A tryptophan on one helix of Haemophilus influenzae MlaB, a protein of the intermembrane phospholipid transport system, sat at the centre of the site covered by this antibody Fv. Leucines and alanines lay beside it, with charged side chains close by.

Target sequence: MLNWDLQKNNDKITLFLFGELSRSTLLPMWQQRGVFLSASTLDKTIVEWNLSDLQHIDSAGFAALCDFLRECQKLNKTVRLVYPPKQLLTLADLFGLSDWIANFI

Starting design: VH: EVQLVQSGAEVKKPGESLKISCKGSGYNFTLHSIGWVRQMPGKGLEWMGLILPRYDIIEYSPSFQGQVTISADKSITTAYLQWSSLKASDTAMYYCAREGYRPDEEPESWGQGTLVTVSS VL: DIVMTQTPLSSPVTLGQPASISCRSSQSLLINGTHTLLSWLQQRPGQPPRLLIYEASKLASGVPDRFSGSGAGTDFTLKISRVEAEDVGVYYCMQTLQTLYTFGGGTKVEIK

Backbone model:
Amino acid sequence: MLNWDLQKNNDKITLFLFGELSRSTLLPMWQQRGVFLSASTLDKTIVEWNLSDLQHIDSAGFAALCDFLRECQKLNKTVRLVYPPKQLLTLADLFGLSDWIANFI
Amino acid sequence: EVQLVQSGAEVKKPGESLKISCKGSGYNFTLHSIGWVRQMPGKGLEWMGLILPRYDIIEYSPSFQGQVTISADKSITTAYLQWSSLKASDTAMYYCAREGYRPDEEPESWGQGTLVTVSS
Amino acid sequence: DIVMTQTPLSSPVTLGQPASISCRSSQSLLINGTHTLLSWLQQRPGQPPRLLIYEASKLASGVPDRFSGSGAGTDFTLKISRVEAEDVGVYYCMQTLQTLYTFGGGTKVEIK
């Protein structure tokens, strides 16, 4: 099961991911991405992705997360990842994206 | 501009196989799901299933599970709907539809439809 | 599955007069307390469907402003303020909250 939530603070927007981000769970969130990746929704300079409750991520989930991060960058946001699980860092290394991911931490 | 161009009308007999196509252009094909929608003569719209090519995800509506095969070829940006053995009740108009992302930038888009006629 | 129920089945309207179409969902289409994932489609005779309204009330690009959508929760309305000849066709509500989208049964708008 994958769930997400979005909270707005004075100077940042935080996107929370809960549970599993994988090939078997990502489709509903992918189809809803226009809700949380719109310029009208992301109306702060800082967009933070909080992964503290993300318990599992596979290669498809990693690719989807990277696509979300790129969309935030296209909107000229300062993008942050907080509490990245070790699985994410392992996948970043596997895909040769460790340096790119490190820019968000 | 986004375009979904479907293959031409088909006249078939029961028991024959068929594969119809939907070619997408003007967008990154792998990043958007394409769904197939059936419209039986004089009836409403029914969602059959979808494919998201980037992650090779295919999902079917329960009424269509096991009845059709949805697939795609990323190299030619084309989605497919396939029957192994057509029935007369498969006579319908079939649309492909690409998901909308940001409707004022990337709205949902529909193919022109493929009429499939299955008669003895 | 989310069941979508449309009324009326047919709406004959005098040219230049308003039309109103109702749609009810079997469950709330609200996501995260903020957005309502309900679309309205128009299908003109012999044509594929096209998007008119998304997120219950937002007008799609290129759609005339005589079309408007309203509603929250489970009850939704599409209005045409002044029906024109080109508005003849079948209108469908569609939920996009769940991956397997579902449609209302359709409402035929015609000039009487």

Antibody residues carry the prefix HC (heavy chain) or LC (light chain), and unprefixed residues belong to the target. Numbering is sequential along each chain. All structures and binding effects here were computed and would need confirming by experiment.

At the start, CDR-H1 and CDR-H2 met that tryptophan, W30, while CDR-H3 reached R33 and E71, and the light chain lay along W4, Q32 and V35. Each design was made from the best design so far and compared with it.

## Design 1: LC N32I + LC L97Q

LC N32, in CDR-L1, touched W4 and hydrogen-bonded to its backbone, while LC L97, in CDR-L3, bonded to Q32 through its own backbone. The pair ranked about the same and was not kept. Isoleucine touched W4, V35 and F36, perhaps offsetting the lost hydrogen bond. Glutamine preserved the Q32 bond, which needed no particular side chain.

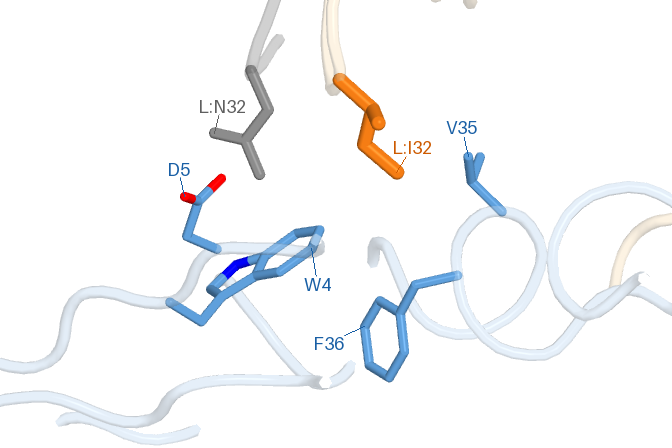
LC N32I is shown near W4, V35 and F36, with the old side chain gray, the new one orange and target residues blue. Only one of the repeated predictions is pictured each time, with dashes for its possible hydrogen bonds; the text counts only contacts that most of the models share.

## Design 2: HC I57K

HC I57, in CDR-H2, rested against L26 and L27. With lysine there, predicted binding was far weaker. Lysine reached only L27, and its charge was probably costly beside this nonpolar patch.

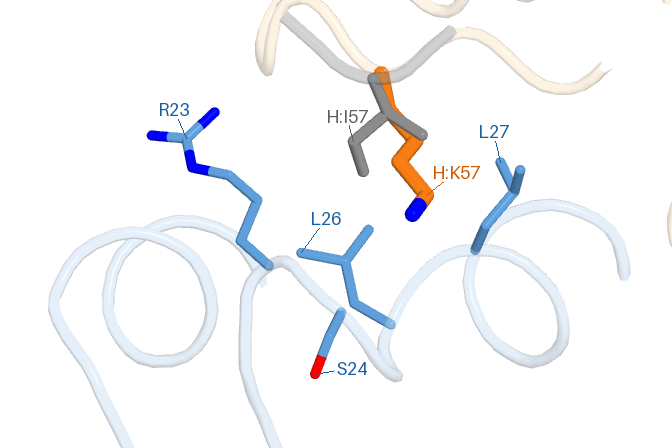
HC I57K is shown beside L26 and L27.

## Design 3: HC L31F + LC Y101W

HC L31, in CDR-H1, lay against W30 and made backbone hydrogen bonds to W30 and R33. LC Y101, in CDR-L3, grazed Q31. The substitutions were predicted to be tolerated, without gain, and were not carried forward. Both new residues repeated the old contacts, so their extra bulk apparently added little here.

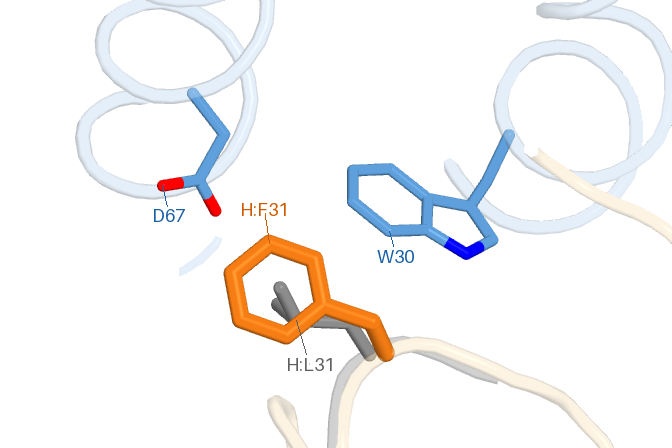
HC L31F is shown with W30 and D67.

## Design 4: LC I31S

LC I31, in CDR-L1, leaned on W4 and Q32. The serine design ranked worse. It gained a hydrogen bond to Q32 but lost the side-chain packing against W4, suggesting that nonpolar cover of that ring was worth more than the polar contact.

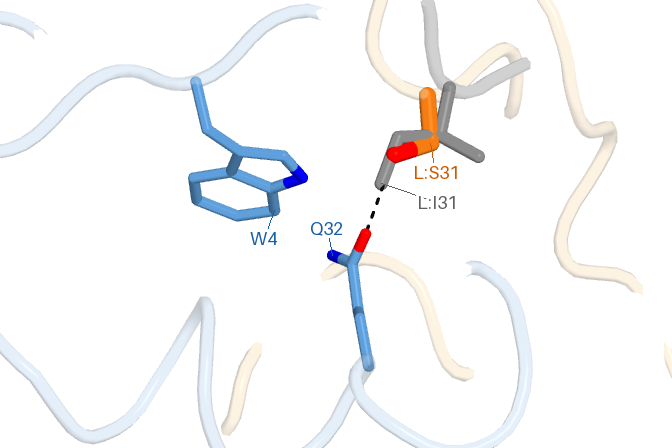
LC I31S is shown next to W4 and Q32.

## Design 5: HC S33H + HC Y101A

HC S33, in CDR-H1, hydrogen-bonded to Q31. HC Y101, in CDR-H3, lay across R33, G34, L37 and E71, also bonding to E71. By the model, this design was less likely to bind. Histidine kept the Q31 bond, whereas alanine touched only Q31. The missing ring was the likelier cause, though neither substitution was tested alone.

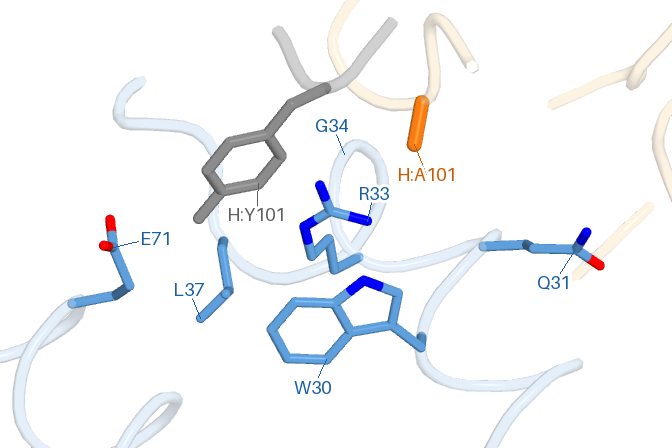
HC Y101A is shown among Q31, R33, G34, L37 and E71.

## Design 6: LC T99N

LC T99, in CDR-L3, touched L27. Asparagine left the ranking essentially unchanged and was not kept. It contacted L27 and P28, so another small polar residue seemed to fit about equally well.

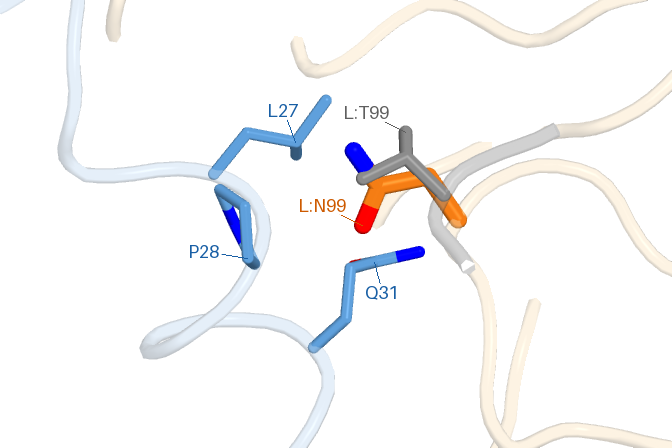
LC T99N is shown near L27, P28 and Q31.

## Design 7: HC L31Y + HC I57W

HC L31 sat against W30, and HC I57 against L26 and L27. The combination ranked lower. Tyrosine added contact with D67, while tryptophan kept L27 but left L26 for R23 and S24. Tryptophan may have been too large for the leucine patch, although the pairing left the cause uncertain.

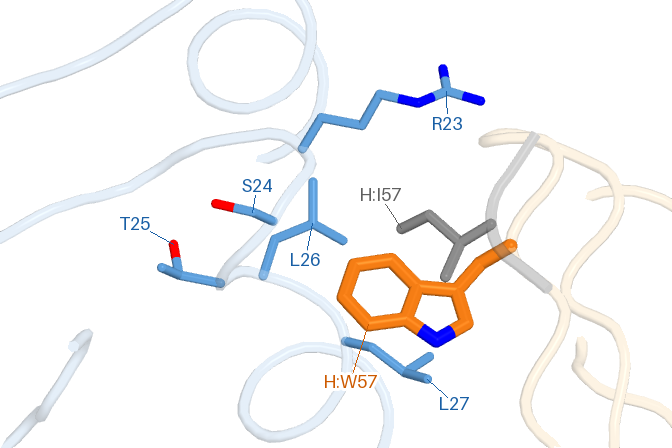
HC I57W is shown with R23, S24, L26 and L27.

## Design 8: HC Y55M + LC N32W

HC Y55, in CDR-H2, nestled among L26, W30, A60, A63 and A64, hydrogen-bonding to D67 and the A64 backbone. LC N32 bonded to the W4 backbone. Predicted binding was probably weaker. Methionine kept the nonpolar contacts without those bonds. Tryptophan spread over W4, D5, L6, V35 and F36, but lost the backbone bond, and neighbouring LC I31 lost W4 and Q32. Either removing the tyrosine ring or crowding CDR-L1 could have been responsible.

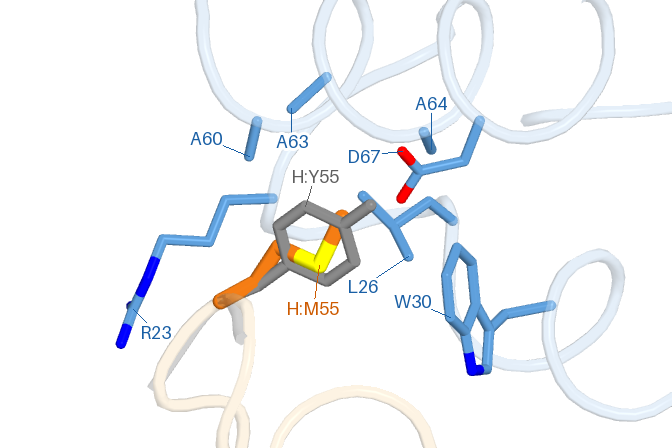
HC Y55M is shown among L26, W30, A60, A63, A64 and D67.

## Design 9: HC E99Q + LC T99L

HC E99, in CDR-H3, formed a salt bridge with R33, and LC T99 touched L27. This design ranked worse. Glutamine contacted Q31 instead of R33, while leucine kept L27 and also reached Q31. Losing the charge pair was a plausible cause, though the larger light-chain residue may have contributed.

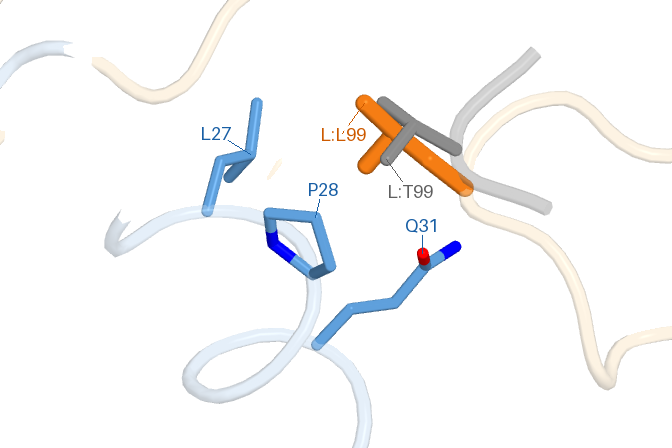
LC T99L is shown beside L27, P28 and Q31.

## Design 10: HC E59L + LC Y101T

HC E59, in CDR-H2, touched L27, and LC Y101 only brushed Q31. Predicted binding hardly moved, and the pair was not kept. Leucine still met L27, while threonine made no consistent target contact. Neither the acid nor the ring appeared essential.

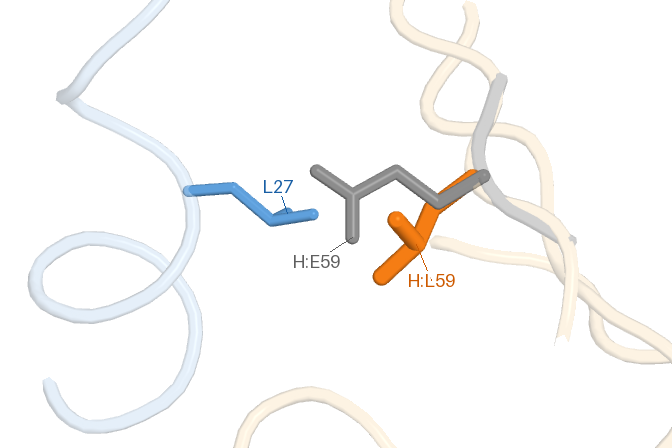
HC E59L is shown next to L27.

## Design 11: HC E99D

This substitution shortened the acid paired with R33. It ranked about level, leaving the starting sequence as the best design so far. Aspartate maintained the salt bridge, suggesting that charge mattered more than length.

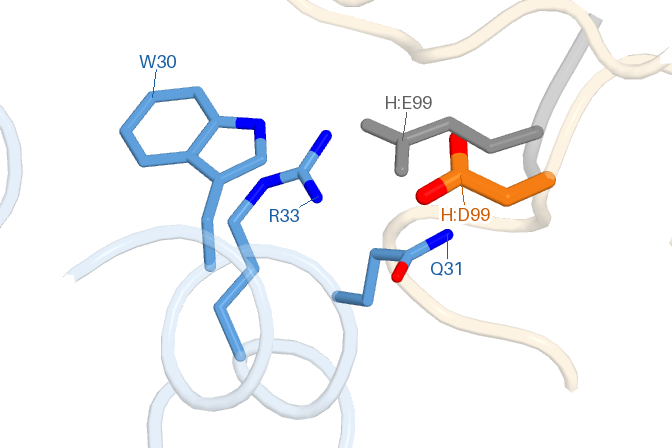
HC E99D is shown with W30, Q31 and R33.

## Design 12: HC Y101F

HC Y101 covered R33, G34, L37 and E71 and hydrogen-bonded to E71. Removing its hydroxyl was predicted to be slightly advantageous, and this became the best design so far. Phenylalanine covered the same residues without the bond. The ring seemed to be the useful part, perhaps because E71 already had a partner in HC R102.

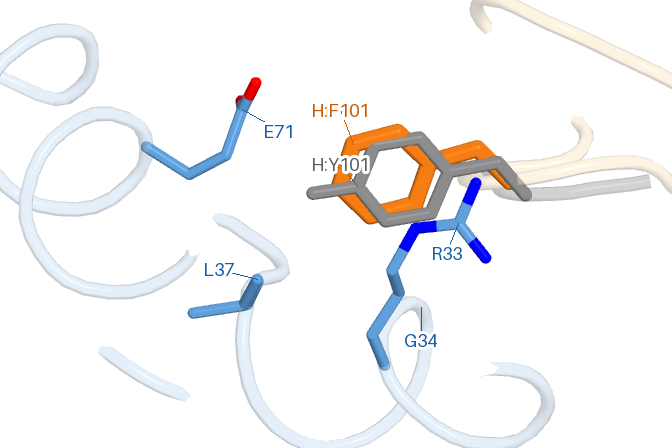
HC Y101F is shown against R33, G34, L37 and E71.

## Design 13: HC E99A + LC T99Y

HC E99 now hydrogen-bonded to W30 as well as pairing with R33, and LC T99 still touched L27. The model rated this design less likely to bind. Alanine merely grazed Q31, tyrosine covered L27, P28 and Q31, and HC F101 lost R33 and G34. As in design 9, the missing acid was a likely cause, again inseparable from added light-chain bulk.

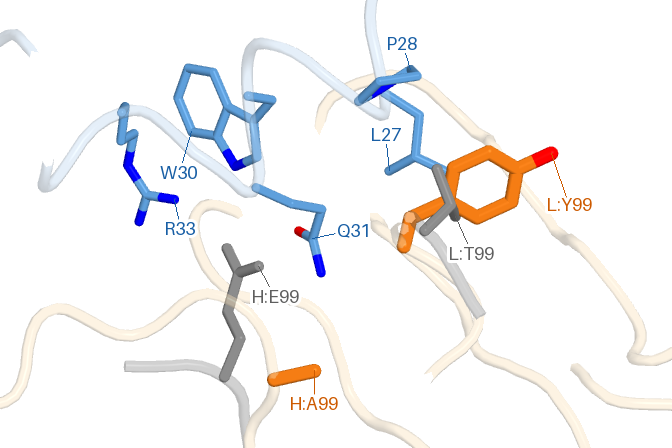
HC E99A + LC T99Y is shown with L27, P28, W30, Q31 and R33.

## Design 14: HC L31V + HC R102F

HC L31 leaned on W30. HC R102, in CDR-H3, formed a salt bridge with E71 and bonded to the L37 backbone. The design ranked lower. Valine kept its backbone bonds but no longer lay against W30. The new phenylalanine covered R33, G34, L37 and E71, while HC F101 lost R33 and G34. Competition between the rings, the lost salt bridge and reduced cover of W30 could each have contributed.

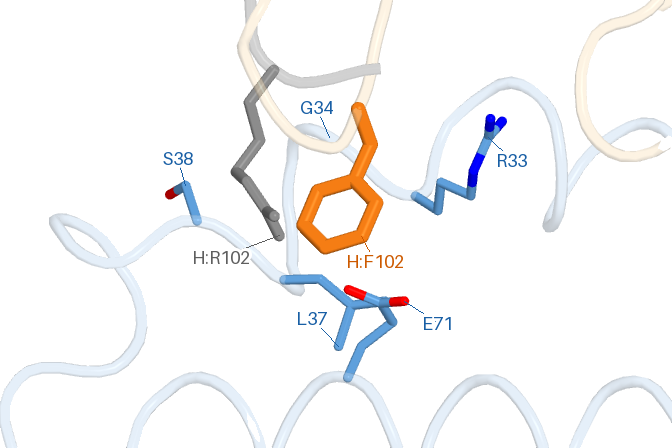
HC R102F is shown near R33, G34, L37 and E71.

## Design 15: HC E99D + LC I31V

HC E99 engaged W30 and R33, and LC I31 touched W4 and Q32. The shortened pair ranked slightly higher and was carried forward alongside HC F101. Aspartate held the R33 salt bridge, valine stayed on W4, and HC S33 regained its bond to Q31. The contacts did not clearly explain the gain. Aspartate alone had been neutral, but in a different background, so valine could not take sole credit.

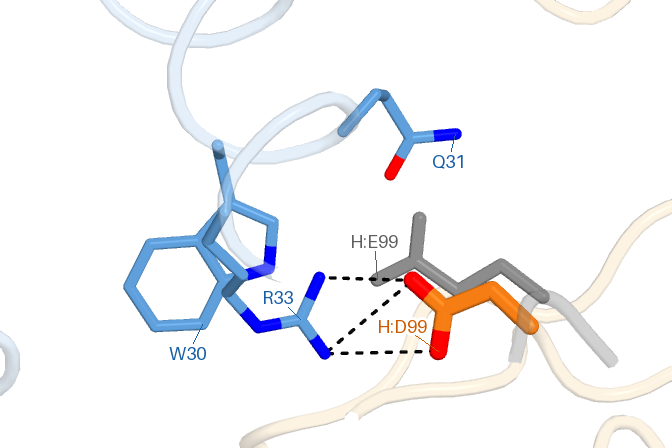
HC E99D is shown beside W30, Q31 and R33.

## Design 16: HC L31F + HC Y55F

HC L31 touched W30, while HC Y55 occupied the pocket between L26, W30 and the alanines, bonding to D67 and the A64 backbone. Predicted binding was stronger, making this the best design so far. HC F31 contacted both W30 and D67. HC F55 kept the pocket contacts without a hydroxyl and made a backbone bond to R23. A plain ring may have suited this mostly nonpolar pocket, since burying a hydroxyl means stripping away its water. Neither substitution was tested alone, however.

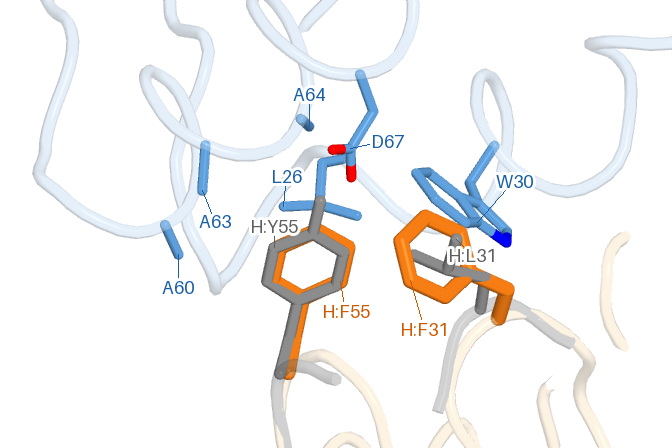
HC L31F + HC Y55F is shown among L26, W30, A60, A63, A64 and D67.

## Design 17: HC R54H + LC Y101A

HC R54, in CDR-H2, formed a salt bridge with D67, and LC Y101 skimmed Q31. Together the substitutions were predicted to be damaging. Histidine touched W30 and hydrogen-bonded to D67, while alanine had no lasting target contact. Because design 10 had tolerated removal of the same tyrosine, the lost salt bridge seemed the likelier explanation.

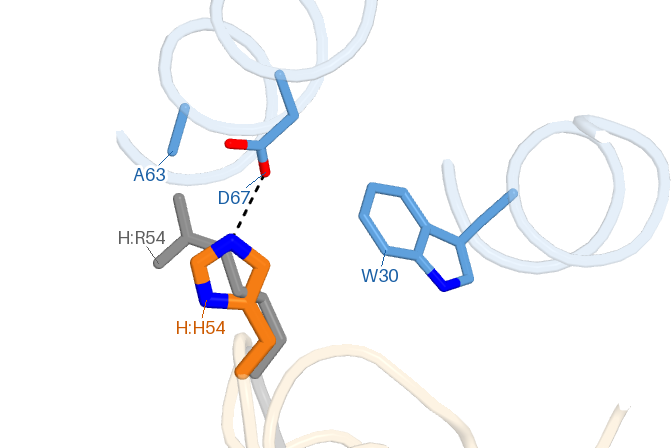
HC R54H is shown with W30, A63 and D67.

## Design 18: HC I57L

HC I57 still rested on L26 and L27. Its isomer ranked about the same and was not adopted. Leucine kept those contacts and added R23. Unlike lysine and tryptophan, it stayed on L26, consistent with a preference for medium-sized aliphatic side chains.

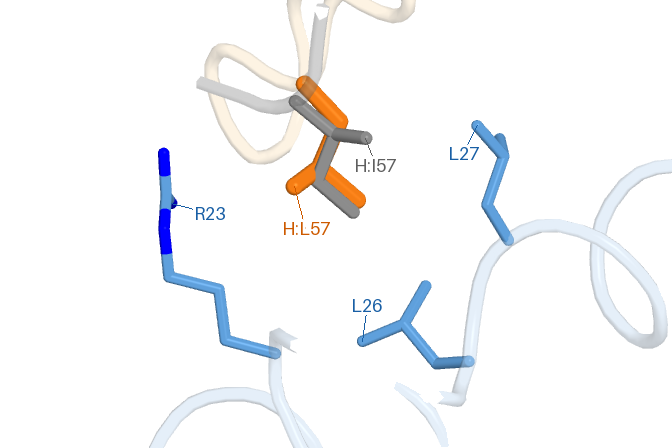
HC I57L is shown near R23, L26 and L27.

## Design 19: HC F31S + LC V31F

HC F31 lay against W30 and D67, and LC V31 against W4. This combination ranked worse. Serine retained only the backbone bond to R33. The light-chain phenylalanine touched W4, Q32 and V35, but LC N32 lost W4 and LC L37 lost Q32. Uncovering W30, crowding CDR-L1 or both may have caused the drop.

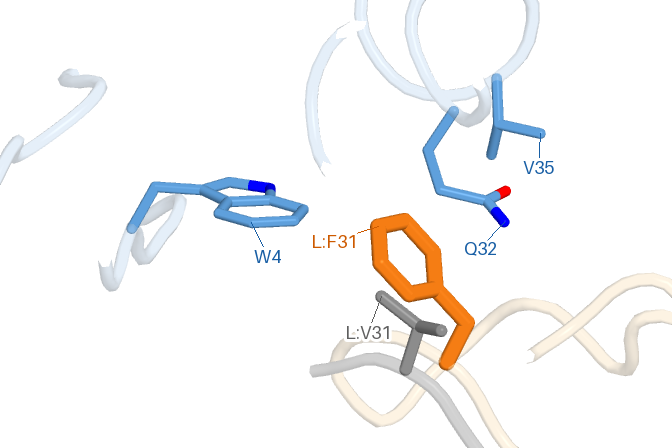
LC V31F is shown with W4, Q32 and V35.

## The final design

Design 16 was the best overall and ranked far better than the start. It carried HC L31F + HC Y55F + HC E99D + HC Y101F + LC I31V, and its interface was predicted with confidence.

Final sequence: VH: EVQLVQSGAEVKKPGESLKISCKGSGYNFTFHSIGWVRQMPGKGLEWMGLILPRFDIIEYSPSFQGQVTISADKSITTAYLQWSSLKASDTAMYYCARDGFRPDEEPESWGQGTLVTVSS VL: DIVMTQTPLSSPVTLGQPASISCRSSQSLLVNGTHTLLSWLQQRPGQPPRLLIYEASKLASGVPDRFSGSGAGTDFTLKISRVEAEDVGVYYCMQTLQTLYTFGGGTKVEIK

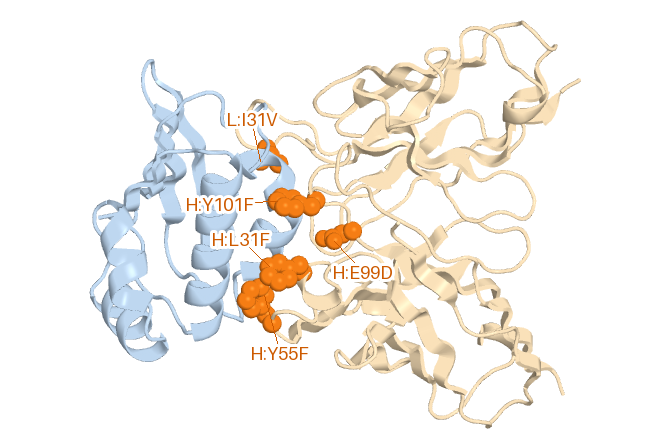
The whole final complex is shown with the target pale blue, the antibody pale orange and the substituted side chains as orange spheres.

## What this target wants from a binder

The predictions favored nonpolar side chains over the centre of the site. Phenylalanine suited HC 55, in the pocket beside W30, and HC 101, across R33, G34 and L37, with no need for a tyrosine hydroxyl at either. Leucine or phenylalanine at HC 31 covered W30, isoleucine or leucine at HC 57 covered L26 and L27, and valine or isoleucine at LC 31 covered W4.

Around these contacts, the predictions favored complementary charges: an acid at HC 99 for R33, and arginines at HC 54 and HC 102 for D67 and E71. Every design that removed one of these charges ranked lower, although each also carried a second substitution. HC 59, LC 97 and LC 101 appeared more permissive.

The clearest things to avoid were lysine at HC 57 and serine at LC 31. Paired substitutions also argued, less directly, against small residues at HC 31 or HC 101 and against bulky ones at HC 57, LC 31, LC 99 and possibly LC 32. Larger side chains often touched more of the target while their neighbours lost contact, and the predictions favored those that fitted with the surrounding packing and salt bridges intact.